Design review of a minibinder against a DUF2141 domain-containing protein

A tryptophan that follows a phenylalanine in one of the target's loops was the most distinctive residue of this site. The target was a DUF2141 domain-containing protein from Lewinellaceae, of which the sequence shown may be one domain, and the binder was a helical minibinder of 84 residues. All structures and binding outcomes here were predicted by computation, and none was measured in an experiment.

Target sequence: MLLLLFGLLVSAPAPQTVTVKVASSAPEGGVIYLAVYENADQFDEEAPAIGFTEKSAAGKATFSVKLPASGQYALAAYHDVNENGKLDKNFWGIPTEPYGFSVLPESKWRAPKFSDVSREFSPQDTQAKLELKRWKEY

Starting design: GEEDEYDPEFVELLKEEDPAAVAEAKRVARRYRRRWAEEEARNNSAAYRLAKFLDWFKALNEILDILDEYEKARGGKKKKRLAQ

Backbone model:
């Protein structure tokens, strides 16, 4: 075992804890759901690696998320204001409850790709903020 | 009606569209609503709900594709009307 391990450990994949702060445009209680996507396949297939829930305190929630490694992740969240366990939608399928991503997509009309909403986490970048808005607010 | 519960931006989009395109878009919207109701009745787990979080984009994108195809098919007619 060599002392070189400290330098190599900085470059090696290691579990990473990140703090995700979510702020909803709805200042109500309810539940905020957070989905974590590790790659484009998960995002395209709508099969997130993990999911979390936290109670909304006046539209805010904080998540502590343990990621398997540093790298690119996409985060998506929605605010289930009435606690029916789903993202409410109008006749056209457009959300009527707040939702958002780790990065603001260019368009609210077309589905973003993983690369549009993913961001890097590293030992030097352990914070994320998601702003949730109703579709009409974008 | 149920069809009128929506964002103003989306209604504005539909005002400029071919009525046939709007009728087809409504049929797509009804199909997705039935599908979601059936799926919700079969599976109510948190994992399933999170997995279907983005499914609404599929419905919206299909509707927009319909509108785009009708616009392409009538491009000459719309240009003729605008030229008047």
């Amino acid at each position: 075992m060599l002392l070189l391990l400290f330098g190599l450990l900085v470059s090696a994949p290691a579990p990473q804890t990140v703090t995700v702060k979510v702020a909803s445009s709805a200042p109500e209680g309810g539940v905020i759901y957070l989905a974590v996507y590790e790659n484009a396949d998960q995002f395209d297939e709508e099969a997130p690696a993990i999911g979390f829930t936290e109670k909304s305190a006046a539209g805010k929630a904080t998540f502590s998320v343990k990621l398997p490694a540093s790298g690119q992740y996409a985060l998506a969240a929605y605010h289930d204001v009435n606690e029916n366990g789903k993202l409410d939608k109008n006749f056209w399928g457009i959300p009527t409850e707040p939702y958002g991503f780790s990065v603001l997509p260019e368009s609210k009309w077309r589905a973003p790709k993983f690369s549009d909403v993913s961001r890097e986490f590293s030992p030097q970048d352990t914070q994320a903020k998601l702003e949730l808005k109703r579709w009409k607010e974008y | 009606g149920e069809e009128d519960e929506y964002d103003p931006e989306f209604v504005e989009l539909l005002k400029e569209e071919d009525p046939a395109a709007v009728a087809e878009a409504k049929r797509v919207a009804r199909r997705y609503r039935r599908r979601w109701a059936e799926e919700e009745a079969r599976n109510n787990s948190a994992a399933y709900r999170l997995a279907k979080f983005l499914d609404w984009f599929k419905a919206l994108n299909e509707i927009l594709d319909i509108l785009d195809e009708y616009e392409k098919a009538r491009g000459g007619k719309k240009k003729k009307r605008l030229a008047q």

That tryptophan was the target's W92, and its neighbour was F91. Binder helices 1 and 2 met this loop, while helix 3 lay across the target's strands and reached the loop carrying W109 and R110. Each step was made on the current lead, initially the starting design, and compared with it.

Step 1. D55A removed an acid from binder helix 3 that lay near the like charge of target E46 and hydrogen-bonded to it through the backbone. Within the binder, this change decreased predicted affinity for the target. A55 kept the backbone bond, and relieving the apparent repulsion might have been expected to help, so the local contacts did not explain the loss. The edit was dropped.

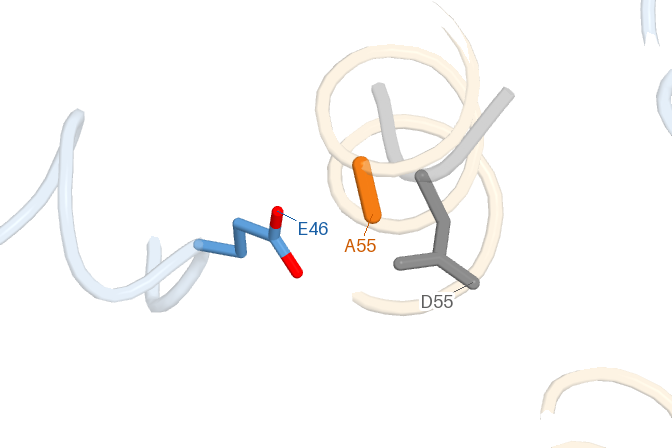
D55A beside target E46, with the old side chain in gray, the new one in orange and the target in blue. These views use one predicted model apiece and draw its polar contacts as dashes; the discussion ignores those that don't recur across predictions.

Step 2. F53Y and D55Y put tyrosines into helix 3, where F53 had rested against target A76, A77, Y78, L87 and Y99, and D55 had faced E46. Incorporating the pair was predicted to reduce affinity. Y53 added hydrogen bonds to the target backbone at A77 and G100, and Y55 leaned on E46. Burying a hydroxyl may have cost more than those bonds returned, but replacing D55 had already been unfavorable alone. Neither edit was kept.

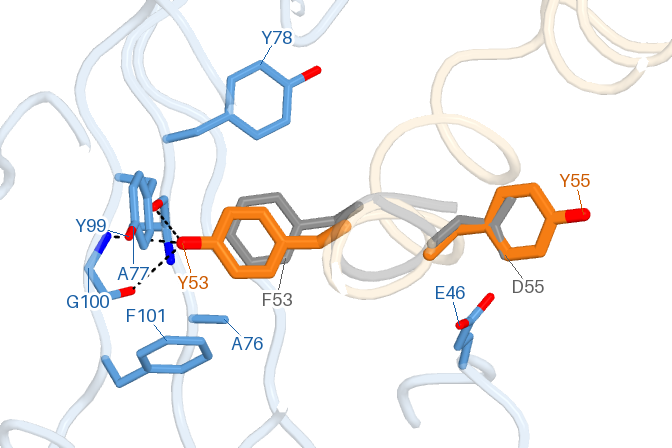
F53Y and D55Y with target E46, A76, A77, Y78, Y99, G100 and F101.

Step 3. E3P altered a residue of the binder's N-terminal loop that touched target F91 and made a backbone hydrogen bond to W92, while L54D replaced a helix 3 leucine lying against target F43 and F101. The result was a worse predicted binder, which was set aside. P3 held no lasting contact, and D54 sat near target E46. Trading aromatic packing for charge repulsion was a plausible cause, though the proline could have contributed.

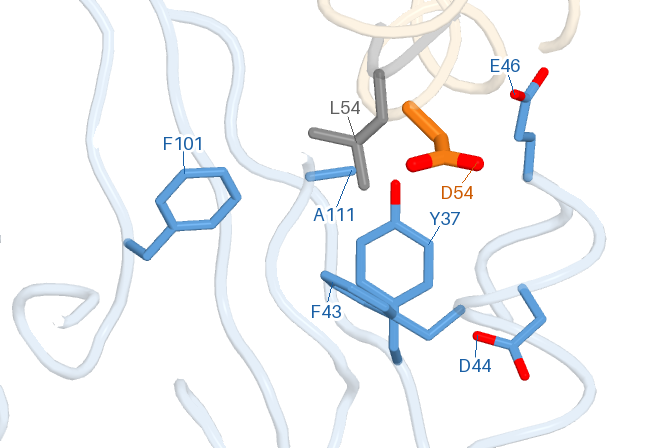
L54D among target Y37, F43, D44, E46, F101 and A111.

Step 4. F57Y added a hydroxyl to a helix 3 ring that contacted target R110, A111 and P112. Following this edit, the binder was predicted to bind more strongly. Y57 retained those partners and also reached target F101, which suggested that the longer side chain filled the space more completely. This design became the current lead.

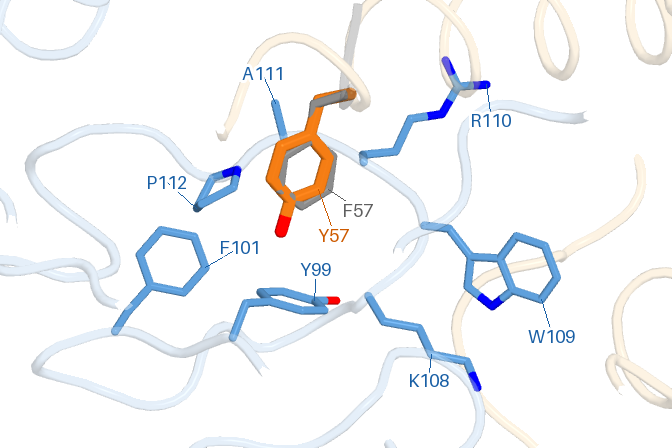
F57Y with target F101, R110, A111, P112 and nearby residues.

Step 5. D4T changed a binder loop residue with no stable target partner, and L13H changed a helix 1 leucine resting on target W109. Together the changes decreased modelled affinity and were discarded. T4 only grazed target N90, and H13 lost its hold on W109. A polar ring probably suited the tryptophan less well than leucine did, although the step did not separate the edits.

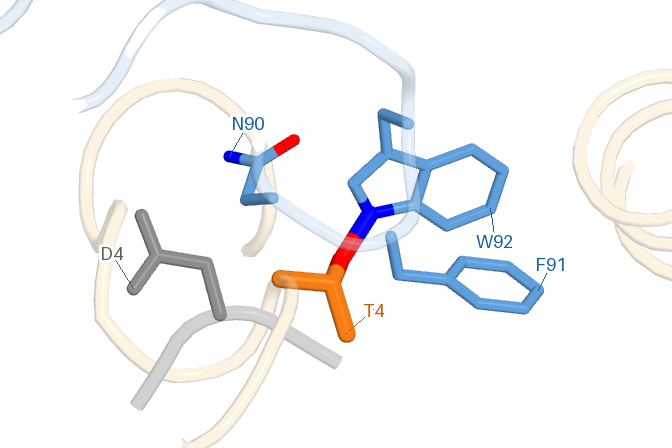
D4T near target N90, F91 and W92.

Step 6. A29N enlarged a helix 2 alanine tucked against target F91 and W92. Incorporating it was predicted to reduce affinity sharply. The complex could no longer be modelled with confidence, so there were no new contacts to interpret. Most likely the aromatic rings left too little room for a larger, polar side chain. The alanine stayed.

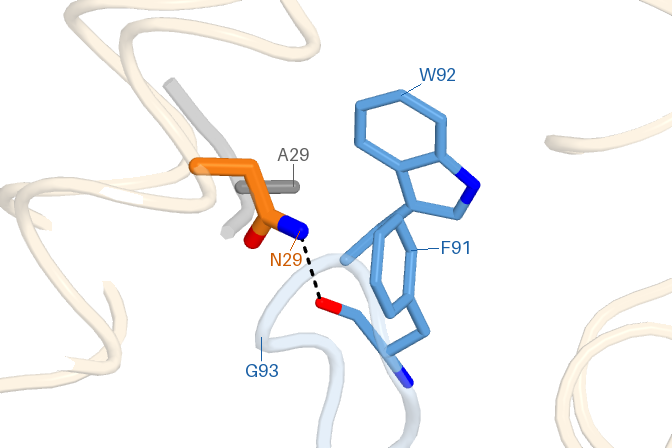
A29N with target F91, W92 and G93.

Step 7. I63Q placed an amide where a helix 3 isoleucine had touched target W92. It gave a much worse binder in the prediction and was rejected. Q63 made no persistent contact with the target. The isoleucine had probably formed part of a hydrophobic wall around W92, a role that flexible, polar glutamine filled poorly.

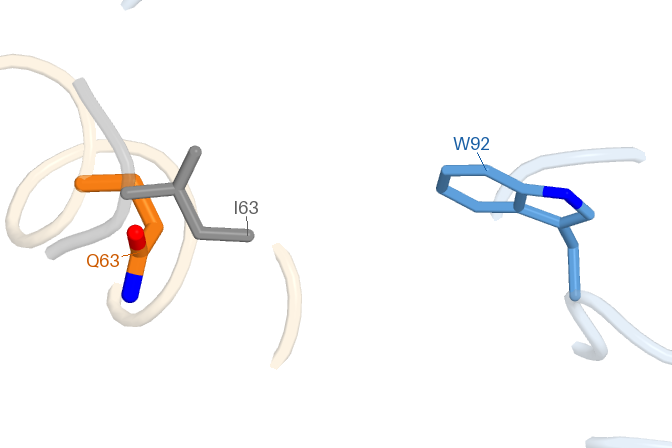
I63Q beside target W92.

Step 8. F10R replaced a helix 1 phenylalanine nestled among target W92, I94, W109 and W135. Following the edit, the binder was expected to bind far more weakly. R10 found no stable partner, binder E9 and L13 came away from target W109, and binder L14 left W92. A charge in this hydrophobic cluster appeared to have dislodged much of helix 1, and the edit went no further.

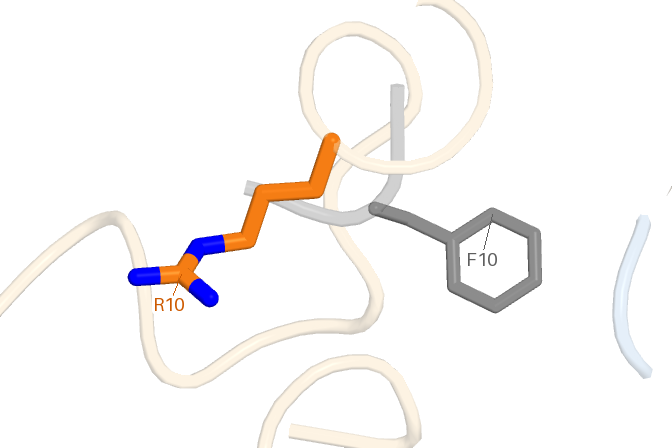
F10R with the old binder laid onto the new pose and no target residue close enough to be drawn.

Step 9. E40L in helix 2 removed a salt bridge to target K86, and R49I in helix 3 removed a hydrogen bond to the backbone of target G85. The combined change decreased the binder's computed affinity. Both new side chains touched K86, and I49 also touched G85, but nonpolar contact seemed a poor substitute for polar pairing at this loop. Their separate effects were unknown, and both edits were dropped.

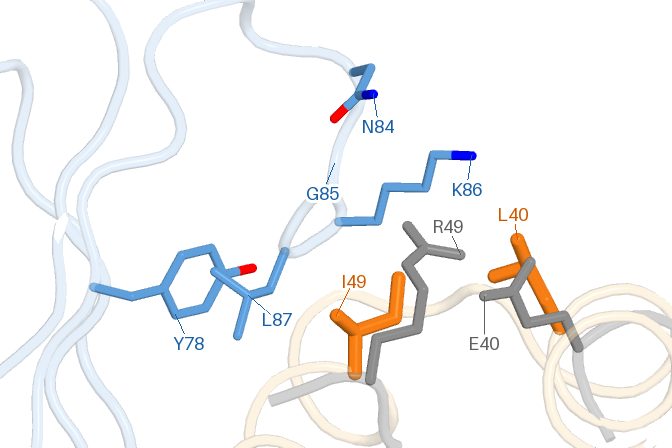
R49I and E40L with target Y78, N84, G85, K86 and L87.

Step 10. D4T, again at the unengaged loop position, came with R33L in helix 2, where the arginine had lain against target F91 and hydrogen-bonded to the N90 backbone. Incorporating both was predicted to reduce affinity, so neither was retained. T4 remained unengaged, while L33 kept the F91 contact without the hydrogen bond, and binder E40 lost its bridge to target K86. These polar losses may have mattered, but D4T was never tested alone.

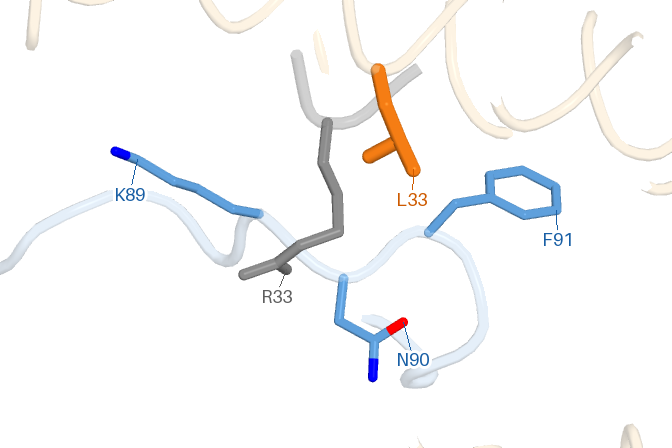
R33L near target K89, N90 and F91.

Step 11. D65E lengthened a helix 3 acid that formed a salt bridge with target R110. The prediction was a worse binder, and D65 stayed. E65 had no steady partner, and binder L64 and D68 also lost their contacts with R110. Since the charge was unchanged, the shorter aspartate had probably held the arginine where its other partners could reach it.

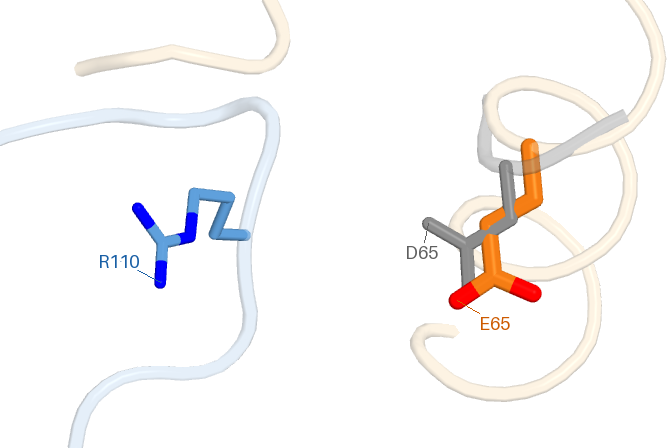
D65E beside target R110.

Step 12. A51L enlarged a helix 3 alanine touching target P48, and F53Y again altered the ring against target A76, A77, Y78 and L87. Following these edits, the modelled binder bound more weakly. L51 merely brushed target E45, A47, P48 and A49, while Y53 bonded to the A77 and G100 backbone but left L87. Both designs containing Y53 had lost ground, consistent with a cost for burying its hydroxyl, though neither isolated it. The current lead stood.

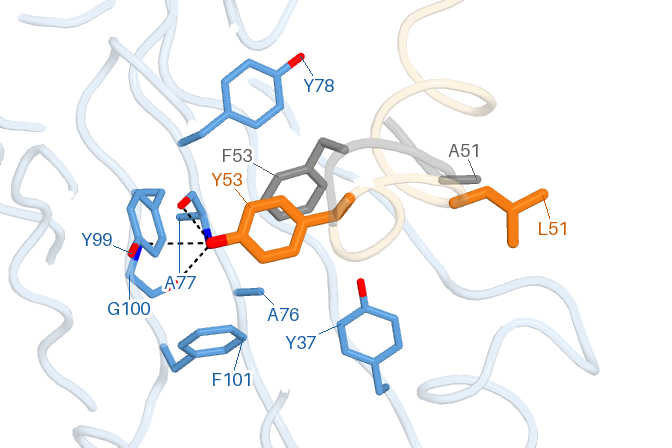
F53Y and A51L with target Y37, A76, A77, Y78, Y99, G100 and F101.

Step 13. K26V shortened a helix 2 lysine that lay along target F91 and W92. The change decreased predicted affinity and was not kept. V26 touched only W92, although binder E5 and Y6 picked up contacts with F91. The lysine's long hydrocarbon stem had probably spanned the rings better, and valine's lower preference for helices may have added to the loss.

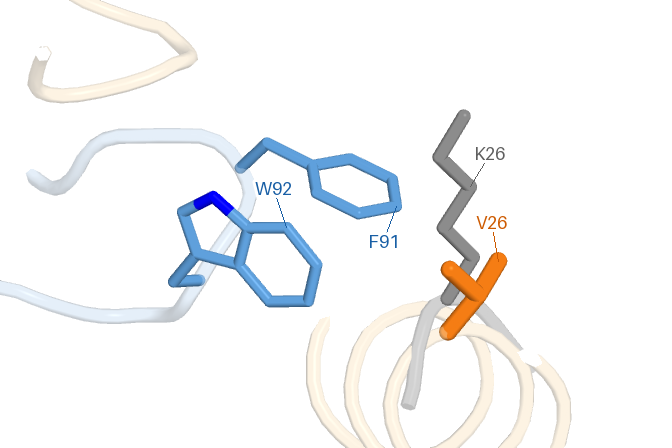
K26V against target F91 and W92.

Step 14. A51N changed the helix 3 alanine next to target P48, and L82Q changed a residue of the binder's C-terminal loop that skimmed target R110. Incorporating them was predicted to leave affinity about the same. N51 kept P48 and hydrogen-bonded to the backbone of target A49, while Q82 made no lasting contact. The new bond may only have replaced one to water, or the edits may have offset each other. The current lead was unchanged.

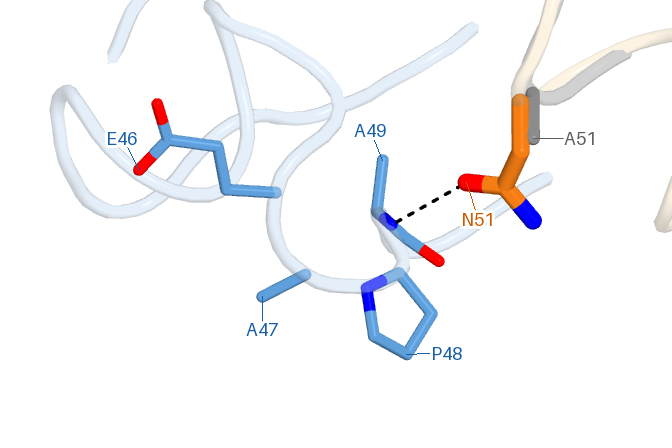
A51N with target E46, A47, P48 and A49.

Step 15. D7M replaced the loop aspartate just before binder helix 1, which had touched target W135. It produced a much worse predicted binder and was discarded. M7 lay against target W92 instead, binder F10 lost that tryptophan, and binder E9 lost target K108 and W109. Methionine may have competed with F10 for W92, or the aspartate may have been stabilizing the start of the helix.

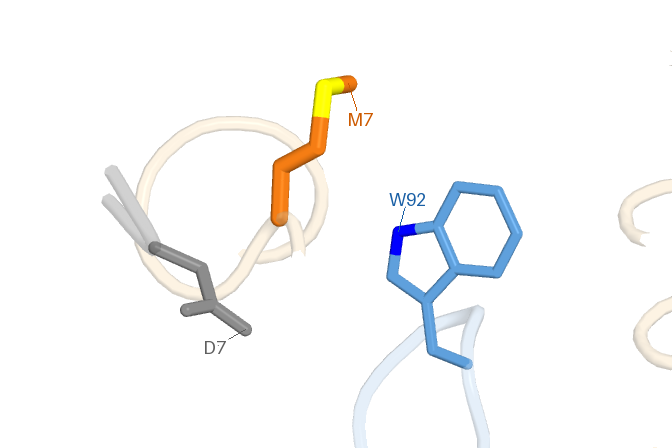
D7M and target W92, with the old binder laid onto the new pose.

Step 16. F53E put an acid in place of the helix 3 ring seated on target A76, A77, Y78 and L87. Following this edit, the binder was predicted to bind far more weakly, and no reliable placement on the target emerged. The likely cause was the cost of burying a carboxylate on a largely nonpolar surface. F53 was retained.

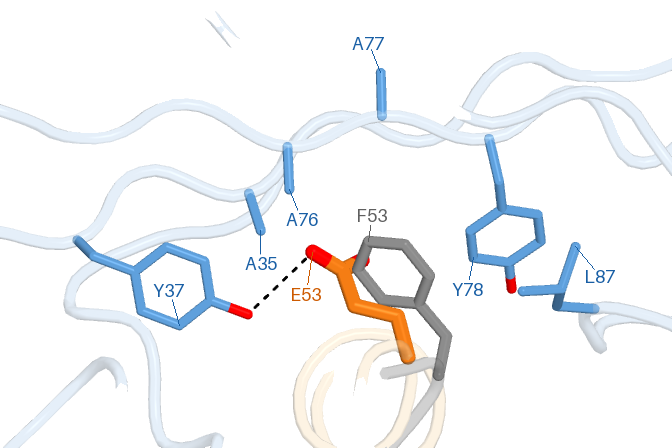
F53E with target A35, Y37, A76, A77, Y78 and L87.

Step 17. F10M changed the helix 1 residue among target W92, I94, W109 and W135, and W56F shrank a helix 3 ring touching target K89, P95, Y99 and W135. Together the changes increased the binder's predicted affinity, and both entered the current lead alongside F57Y. M10 kept W92, I94 and W109, while F56 settled against L87, P95 and Y99, and binder Y57 gained target W109. Unlike arginine, methionine preserved the hydrophobic character of position 10, and the smaller ring at 56 may have seated better. Neither edit could be credited alone.

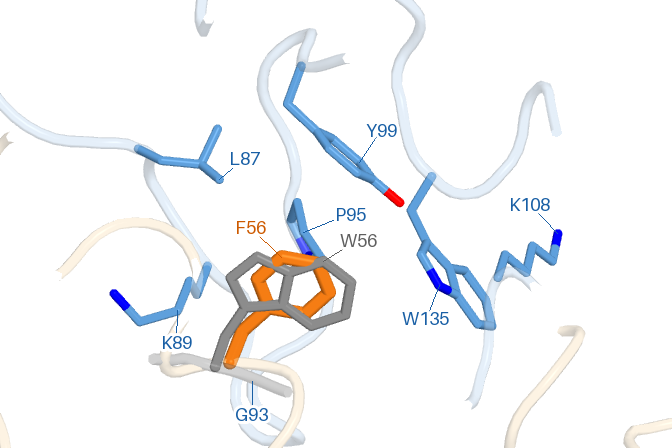
W56F among target L87, K89, P95, Y99, W135 and nearby residues.

Step 18. E9Y replaced a helix 1 glutamate that formed a salt bridge with target K108. Incorporating it did not appreciably alter computed affinity. Y9 lay against target W109, W135 and K136 and hydrogen-bonded to the K136 backbone. These gains apparently only balanced the lost salt bridge, and the edit was not carried forward.

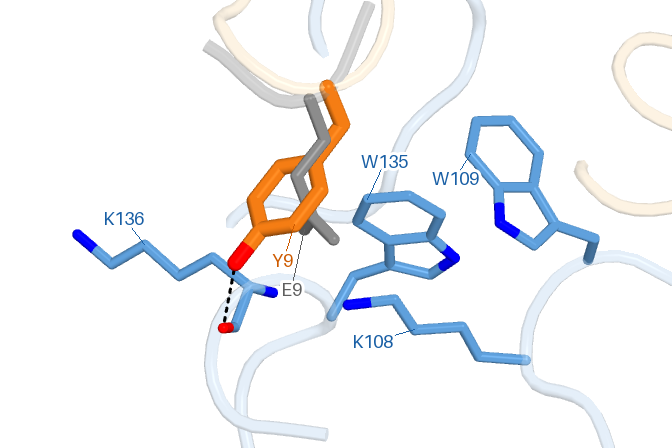
E9Y with target K108, W109, W135 and K136.

Step 19. Y57W enlarged the helix 3 ring contacting target F101, W109, R110, A111 and P112, and L60H replaced a leucine of the same helix resting on target W135. The pair made a worse binder in the prediction and was dropped. W57 kept its partners and bonded to the backbone of target K108, while H60 touched target I94 and W135 and bonded to the W92 backbone. The richer contacts did not explain the loss, although crowding or burial of the polar histidine was possible.

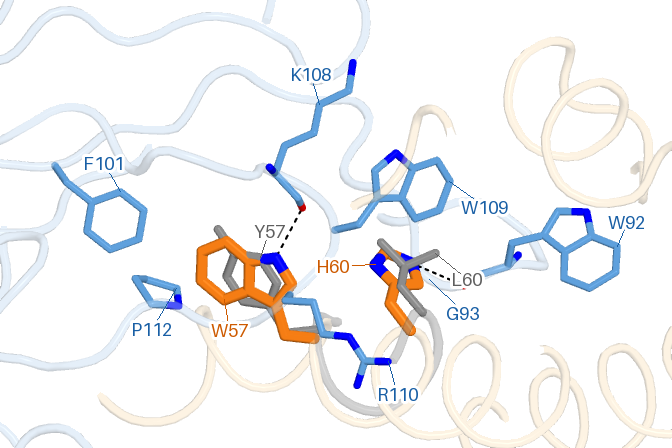
Y57W and L60H with target W92, G93, F101, K108, W109, R110 and P112.

The best design overall was the one from step 17, carrying F10M, W56F and F57Y. It was predicted to bind far better than the starting design, and its interface was modelled with confidence.

Final design: GEEDEYDPEMVELLKEEDPAAVAEAKRVARRYRRRWAEEEARNNSAAYRLAKFLDFYKALNEILDILDEYEKARGGKKKKRLAQ

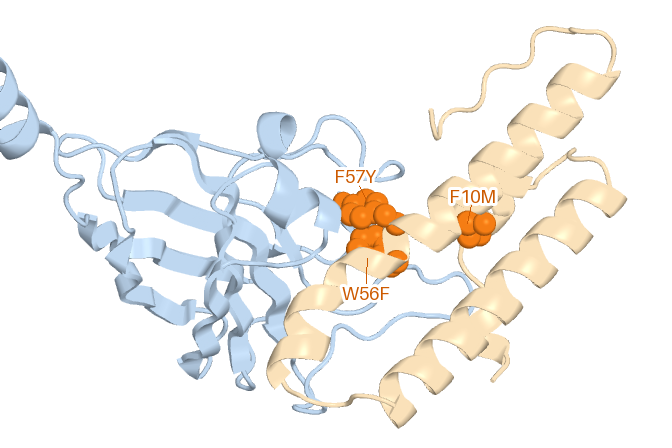
The whole final complex, with the target in pale blue, the binder in pale orange and the side chains changed by F10M, W56F and F57Y as orange spheres.

Around target F91, W92 and W109, the predictions favored a close nonpolar enclosure. On the binder this meant a small residue at 29, a hydrophobic one at 63, methionine or phenylalanine at 10, and the long side chain of K26, with L13 and L14 completing the packing. Across the target's strands and adjoining loops, they favored an aromatic face on helix 3, with phenylalanine at 53 and tyrosine at 57. Binder L13, L54 and F56 were supported only by steps with paired edits.

At the polar margins, the predictions favored keeping the binder's aspartates: D65 against target R110, D7 ahead of helix 1, and D55 despite the like charge of target E46. Paired edits also argued, less directly, for retaining binder R33, E40 and R49.

The clearest things to avoid were a charge in the hydrophobic positions 10 and 53, a polar amide at 29 or 63, and methionine at 7. Designs whose new side chains added hydrogen bonds to the target backbone were predicted to bind no better, and often worse. The predicted gains came from modest changes of size and shape at positions that already made hydrophobic contact.